The target was a SpoVG family protein from Ignavibacteriota.

Target sequence: MTIERMFPINNENSKVKAFFDIKTQEGIIIKGFKIIEGANGLFASVPSTKAKDDKYYDDVVFPTKEMKDKLNEMALEAYNKNHSEK

Starting minibinder sequence: SKKKKKKPAAAGGYKTIAEIRADFEEYLQELDPAERRVLRKMFAVYAKEGDLAGLVQVVMNAWEVIELNEEAS

The predicted pose of the binder on its target:
């Protein structure tokens, strides 16, 4: 699983810090991922749908903490690399 | 102070690229310049590739940013 494409938002006031797509090992491209600034720092948000009850339900599920942590690490590494200058 | 924007149509709800662009531009009016710039870049990338599903996703992204900004306020 790799980052297919990332579009960083360079604005300190935006809650959304980037949009990104992933490519699975099978070559499937999934759109709609975001990097969001949460209370405890940046995290990767999966594609989700806001239901009539105003709750968000994931359209793509990473079922284990290990898989979610790997997604976060991969996304944040790509985000930081795109904004790091040496 | 702005009223809540309604959710965009699903991909099957658009008949033309012009309809997709019209909704996109309307949502952009609710966003700051940096947010607009990135979403316009995404729109241009997917339009050049002929990726209609990608264009619909960009419209959804614009709406979601509006929603997240409202929830943060």
């Amino acid at each position: 699983m790799t980052i297919e494409r990332m579009f960083p938002i360079n604005n300190e006031n935006s809650k959304v810090k980037a949009f990104f797509d992933i490519k699975t090992q099978e070559g499937i491209i999934i759109k709609g991922f975001k990097i969001i600034e949460g209370a405890n720092g940046l995290f990767a948000s999966v594609p989700s749908t806001k239901a009539k009850d105003d709750k968000y339900y994931d359209d793509v599920v990473f079922p284990t903490k290990e898989m979610k942590d790997k997604l976060n690490e991969m996304a944040l590494e790509a985000y930081n690399k795109n904004h790091s200058e040496k | 102070s702005k009223k809540k924007k309604k959710k965009p149509a699903a991909a099957g709800g658009y008949k033309t690229i012009a309809e997709i662009r019209a909704d996109f531009e309307e949502y952009l009016q609710e966003l700051d310049p940096a947010e607009r710039r990135v979403l316009r870049k995404m729109f241009a990338v997917y339009a050049k590739e002929g990726d209609l599903a990608g264009l619909v996703q960009v419209v959804m992204n614009a709406w979601e940013v509006i929603e997240l900004n409202e929830e943060a306020s």

All structures and binding effects were predicted by computation, and none was measured experimentally.

The first step gave the binder isoleucine in place of Asn61 and tryptophan in place of Glu71, and predicted affinity fell. Both lay in helix 3. Ile61 preserved the contact with target Phe19, but Trp71 found no steady partner and forfeited a salt bridge to target Lys50, a plausible source of the decline.

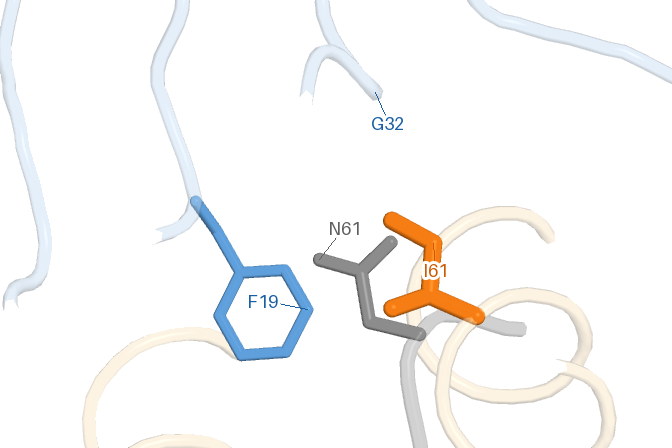
Isoleucine (orange) in place of Asn61 (gray), with target Phe19 and Gly32 (blue). Only one of the repeated predictions is pictured each time, with dashes for its possible hydrogen bonds; the text follows the consensus of the predictions, so the two can differ.

Asparagine in place of Leu39, with leucine in place of both Lys41 and Tyr46, made binding far less likely, by the model. The original helix 2 residues had rested against target Phe19, Phe7 and Lys31, respectively, and Tyr46 had hydrogen-bonded to target Asp21. The variant could not be placed reliably, perhaps because it sacrificed both nonpolar packing and that bond.

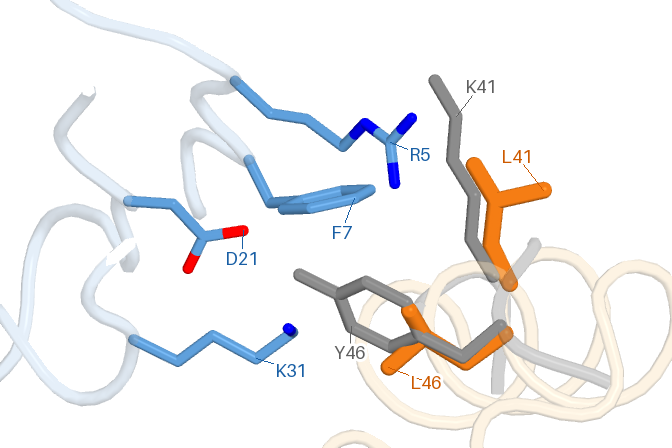
Leucine in place of Tyr46 and Lys41, overlaid on the parent pose beside target Phe7, Asp21 and Lys31.

With arginine in place of both Gly12 and Glu64, and asparagine in place of Asp32, the design outperformed its parent in silico and was carried forward. Arg64 traded a salt bridge to target Lys34 for packing against target Lys34 and Tyr56, while nearby Glu67 and Leu68 gained contacts with target Tyr56 and Ile36, respectively. In the loops, the hydrogen bond from position 32 moved from target Asn11 to Ser14, and Arg12 had no steady partner. Broader helix 3 packing may have outweighed contacts lost at target Arg5 and Lys31.

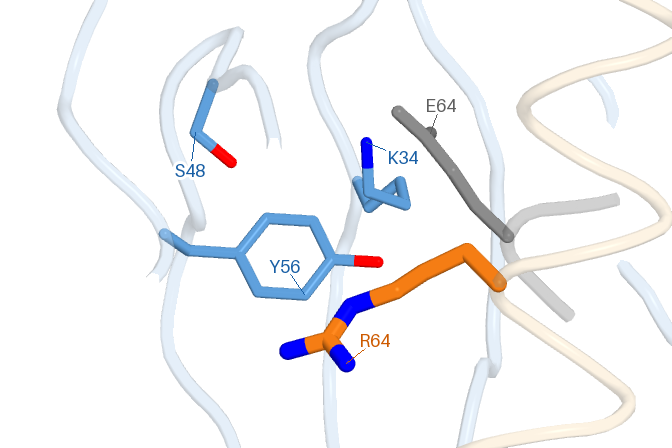
Arginine in place of Glu64, with target Lys34 and Tyr56.

The next step put serine in place of Asp51, asparagine in place of Gln57 and aspartate in place of Ala72. Predicted affinity fell sharply, leaving no dependable pose. Serine could not retain the loop's salt bridge to target Lys31, and the helix 3 mutations may have disturbed packing against target Gly32 and Lys15.

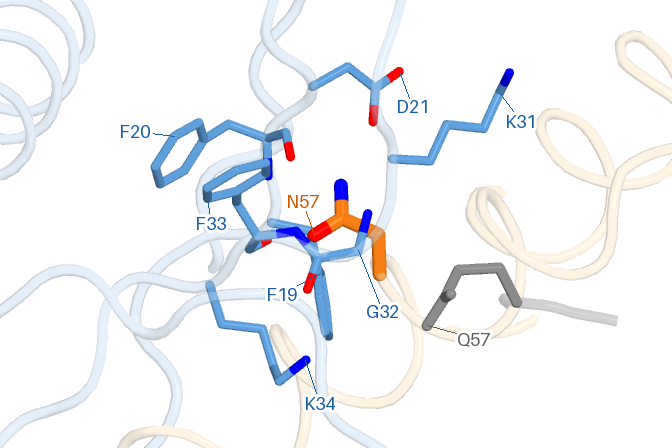
Asparagine in place of Gln57, overlaid on the parent pose near target Lys31 and Gly32.

Aspartate in place of Asn32, alanine in place of Val45 and glutamate in place of Trp63 left predicted affinity about level, and the parent was retained. Asp32 returned its hydrogen bond to target Asn11. Val45 and Trp63 had only grazed the target, so there was probably little to lose.

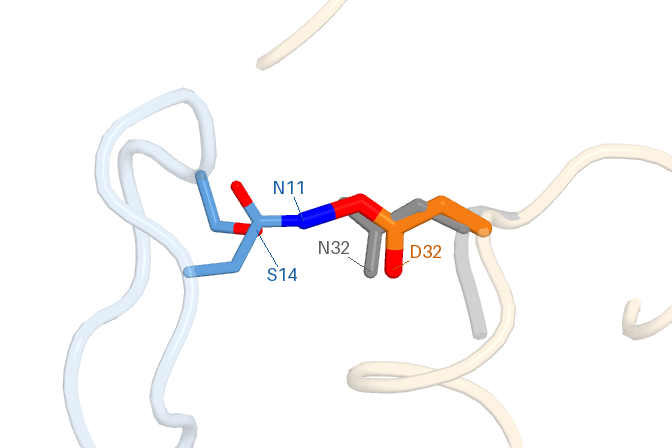
Aspartate in place of Asn32, with target Asn11 and Ser14.

Arginine in place of both Lys41 and Leu68, with alanine in place of Gln57, was expected to hurt greatly. Position 41 loosened its contact with target Phe7, Ala57 no longer reached target Gly32, and position 68 shifted from target Ile36 to Val16. Reduced packing and a charge beside nonpolar residues could both have contributed.

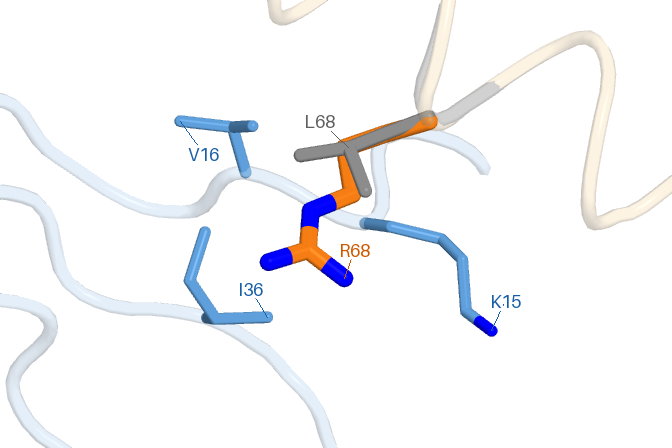
Arginine in place of Leu68, with target Val16 and Ile36.

A variant with tyrosine in place of Leu39, asparagine in place of Gln57 and aspartate in place of Glu67 badly underperformed in silico. Its placement was uncertain. Tyrosine may have crowded target Phe19, while the shortened side chains may have fallen short of target Gly32, Lys50 and Tyr56.

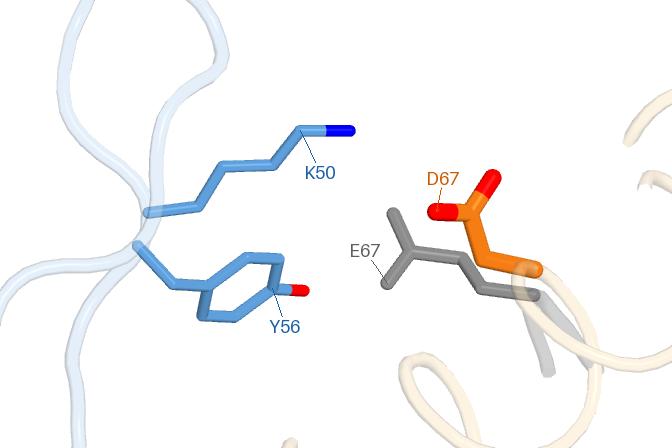
Aspartate in place of Glu67, overlaid on the parent pose beside target Lys50 and Tyr56.

Glutamine in place of Asn32 and tryptophan in place of Tyr46 roughly matched the parent in silico and were not kept. Gln32 lost the hydrogen bond to target Ser14. Trp46 lost the one to target Asp21 but lay against target Phe7, Asp21 and Lys31, so its larger ring may have compensated.

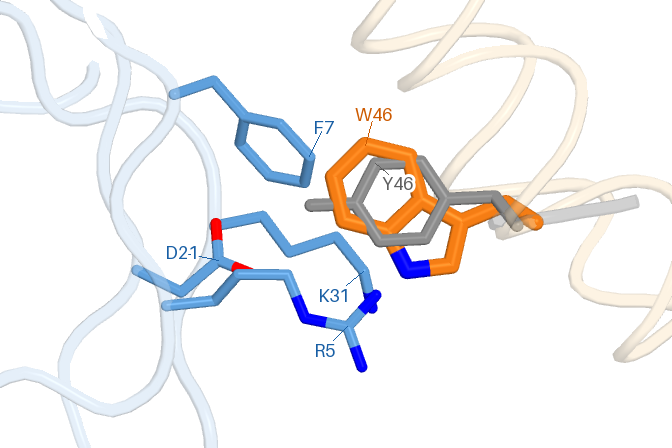
Tryptophan in place of Tyr46, with target Phe7, Asp21 and Lys31.

Next came leucine in place of Glu35, phenylalanine in place of Leu39 and tyrosine in place of Asp51, expected to give a much weaker binder. No reliable complex emerged. The mutations removed the carboxylates that had bonded to target Ser14 and Lys31 and added bulk beside target Phe19, suggesting that extra hydrophobic surface was no substitute for those polar pairings.

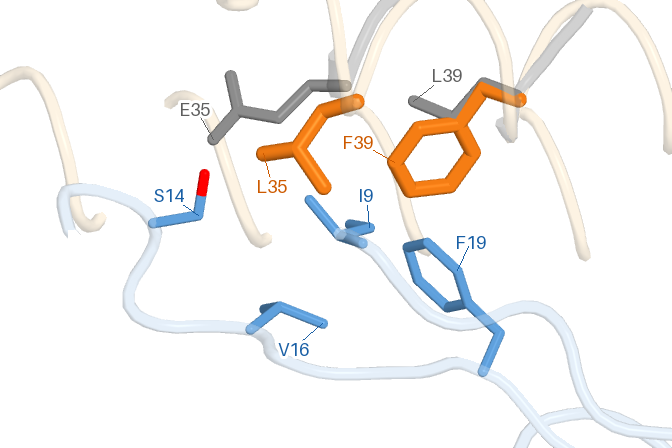
Leucine in place of Glu35 and phenylalanine in place of Leu39, overlaid on the parent pose near target Ser14 and Phe19.

With threonine in place of Lys7, glutamine in place of Glu67 and histidine in place of Asn69, predicted affinity was essentially unchanged, and the parent stayed. Gln67 hydrogen-bonded to target Lys50 but gave up the salt bridge and the contacts with target Tyr56. His69 lost a bond to the backbone of target Lys15, and position 7 remained unengaged. New packing between Gln57 and target Lys31 possibly offset these losses.

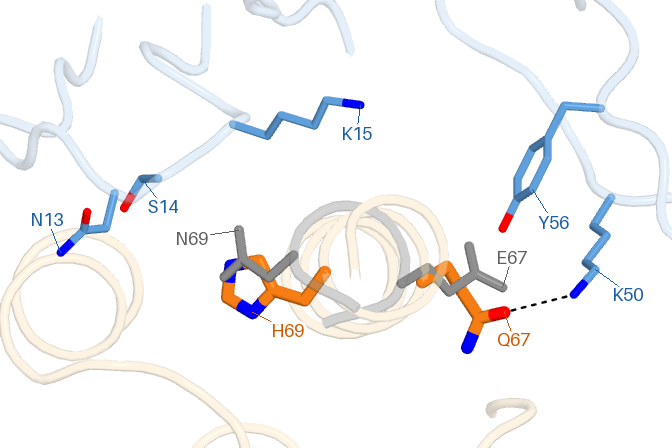
Glutamine in place of Glu67 and histidine in place of Asn69, with target Lys15, Lys50 and Tyr56.

Isoleucine in place of Glu35, methionine in place of Leu39 and threonine in place of Asn61 made the design far less likely to bind, by the model. The pose was unresolved. Isoleucine could not reproduce the hydrogen bond to target Ser14, and the other mutations may have spoiled the fit around target Phe19, which both original residues had touched.

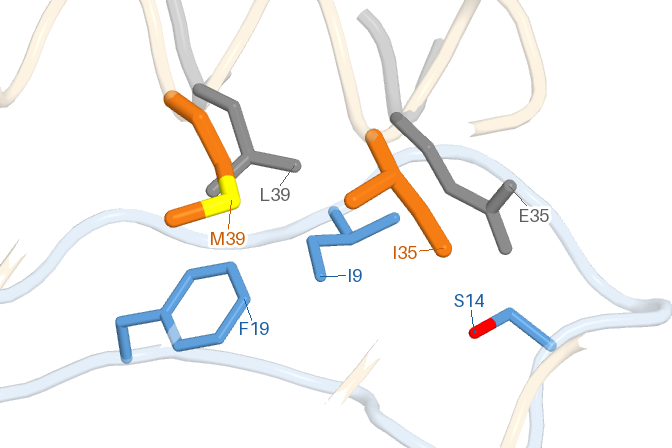
Isoleucine in place of Glu35 and methionine in place of Leu39, with target Ile9, Ser14 and Phe19.

The following step put lysine in place of Ala9 and alanine in place of Gly54. Predicted affinity rose, and this variant became the parent. Lys9 made no steady contact and Ala54, like the glycine, only brushed target Lys31, so their own contacts did not explain the gain. Alanine may have stabilized helix 3. Elsewhere, Gln57 gained a hydrogen bond to the backbone of target Lys31 and Val45 regained target Arg5, while Val38 lost target Phe19.

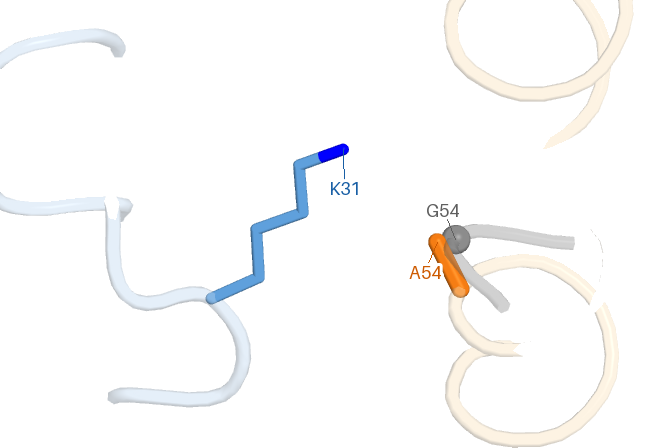
Alanine in place of Gly54, with target Lys31.

Arginine in place of Gln57 and glutamate in place of Trp63 were expected to hurt severely, and no convincing pose was found. Gln57 had fitted against target Lys31 and Gly32, where a longer, positive side chain could clash or be repelled. Glu63 had been tolerated in an earlier combination, making Arg57 the likelier cause.

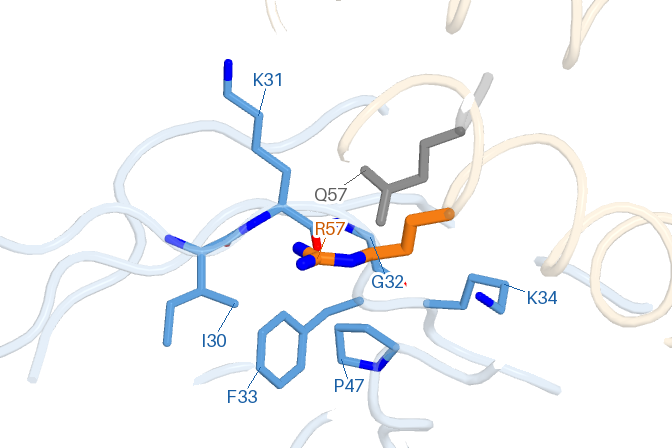
Arginine in place of Gln57, overlaid on the parent pose near target Lys31, Gly32 and Lys34.

With alanine in place of both Val38 and Val45, and arginine in place of Gln57, predicted affinity fell steeply. The binder's position was again uncertain. Besides the change at target Lys31, trimming the valines probably reduced helix 2 coverage of target Arg5, Phe7 and Ile9.

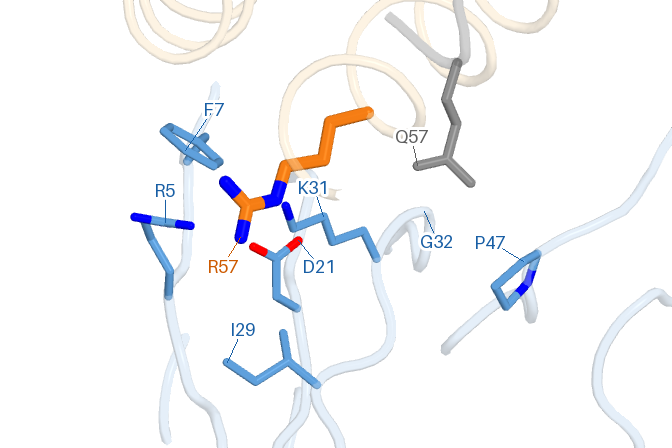
Arginine in place of Gln57, superimposed on the parent pose beside target Lys31 and Gly32.

Alanine in place of each of Lys41, Val45 and Val65 was expected to yield a far weaker binder, with no trustworthy pose. The first two residues had contacted target Phe7, and Val65 had met target Val16 and Phe19. Methyl groups were probably too small to cover this nonpolar surface.

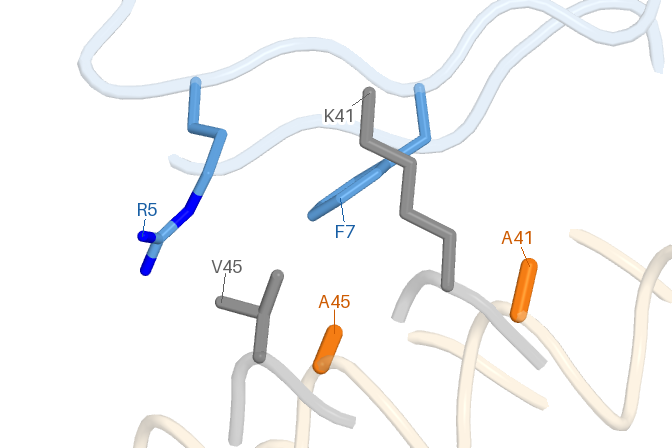
Alanine in place of Val45 and Lys41, overlaid on the parent pose near target Arg5 and Phe7.

A design with alanine in place of Lys41 and aspartate in place of Glu67 underperformed by a wide margin in silico. It could not be positioned with confidence. Shorter side chains may have weakened two separate patches at once, one at target Phe7 and the other at target Lys50 and Tyr56.

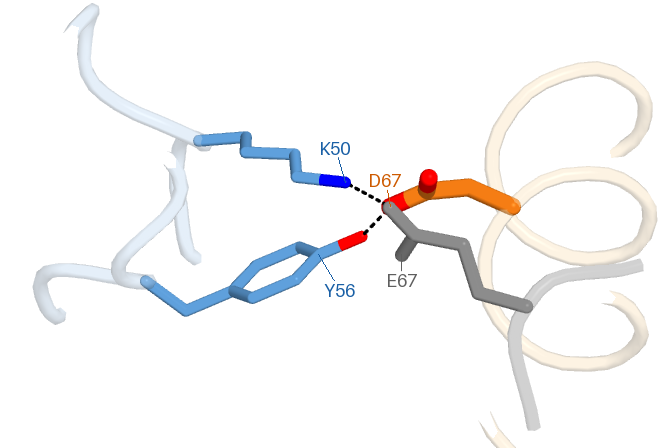
Aspartate in place of Glu67, with target Lys50 and Tyr56.

Arginine in place of both Lys7 and Gln57, with alanine in place of Val45, made binding much less likely, by the model, and left the pose undetermined. In the parent, Lys7 had formed a salt bridge to target Asp54, which arginine could in principle preserve. Suspicion therefore fell more on disrupted contacts at target Lys31 and Gly32, and at target Arg5 and Phe7.

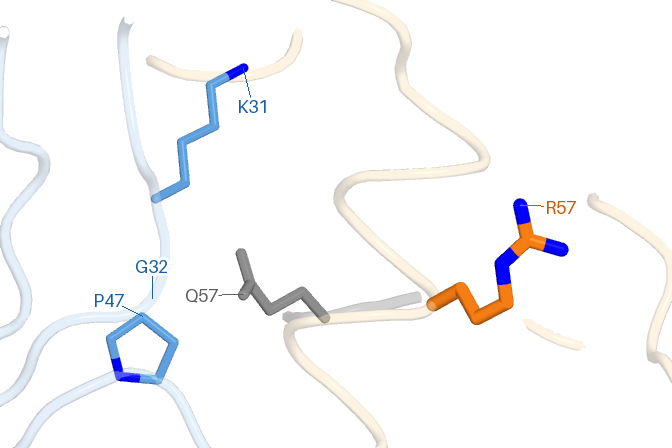
Arginine in place of Gln57, overlaid on the parent pose near target Lys31, Gly32 and Pro47.

With serine in place of Ala34 and aspartate in place of Glu67, predicted affinity fell. Ser34 still touched target Asn11. Asp67 kept the salt bridge to target Lys50 and the hydrogen bond to target Tyr56 but no longer packed against that tyrosine, and Leu68 lost target Lys15. Looser helix 3 packing was a plausible explanation.

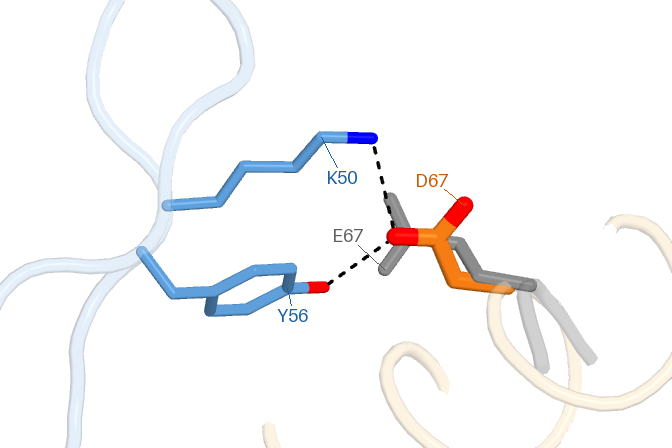
Aspartate in place of Glu67, beside target Lys50 and Tyr56.

The best design overall carried Lys9, Arg12, Asn32, Ala54 and Arg64. It far outperformed the starting design in silico, and its interface was predicted with confidence.

Final sequence: SKKKKKKPKAARGYKTIAEIRADFEEYLQELNPAERRVLRKMFAVYAKEGDLAALVQVVMNAWRVIELNEEAS

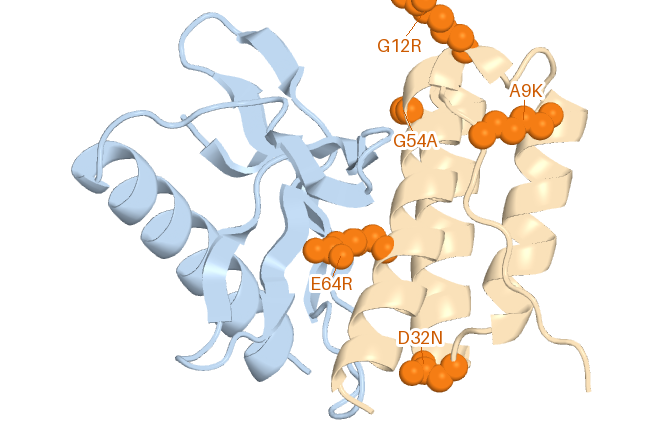
The final complex, with the target pale blue, the binder pale orange and the mutated side chains as orange spheres.

The predictions favored a binder that covered target Phe7, Ile9, Val16 and Phe19 with nonpolar Val38, Leu39, Met42, Val45 and Val65, supported by Lys41 and Asn61. Around this patch, the favored design offered acidic Glu49 and Asp51 to the basic pair of target Arg5 and Lys31, and hydrogen bonds from Glu35 to target Ser14 and from Gln57 to the backbone of target Lys31. Position 46 accepted tyrosine or tryptophan. Long side chains at 64, 67 and 68 extended the interface over target Lys34, Ile36, Lys50 and Tyr56, with reach apparently mattering more than charge at 67.

Because mutations were tested in groups, individual preferences remained inferences. The predictions disfavored every combination that replaced Glu35, Leu39, Lys41, Asp51, Gln57 or Asn61, or that shortened Glu67 to aspartate.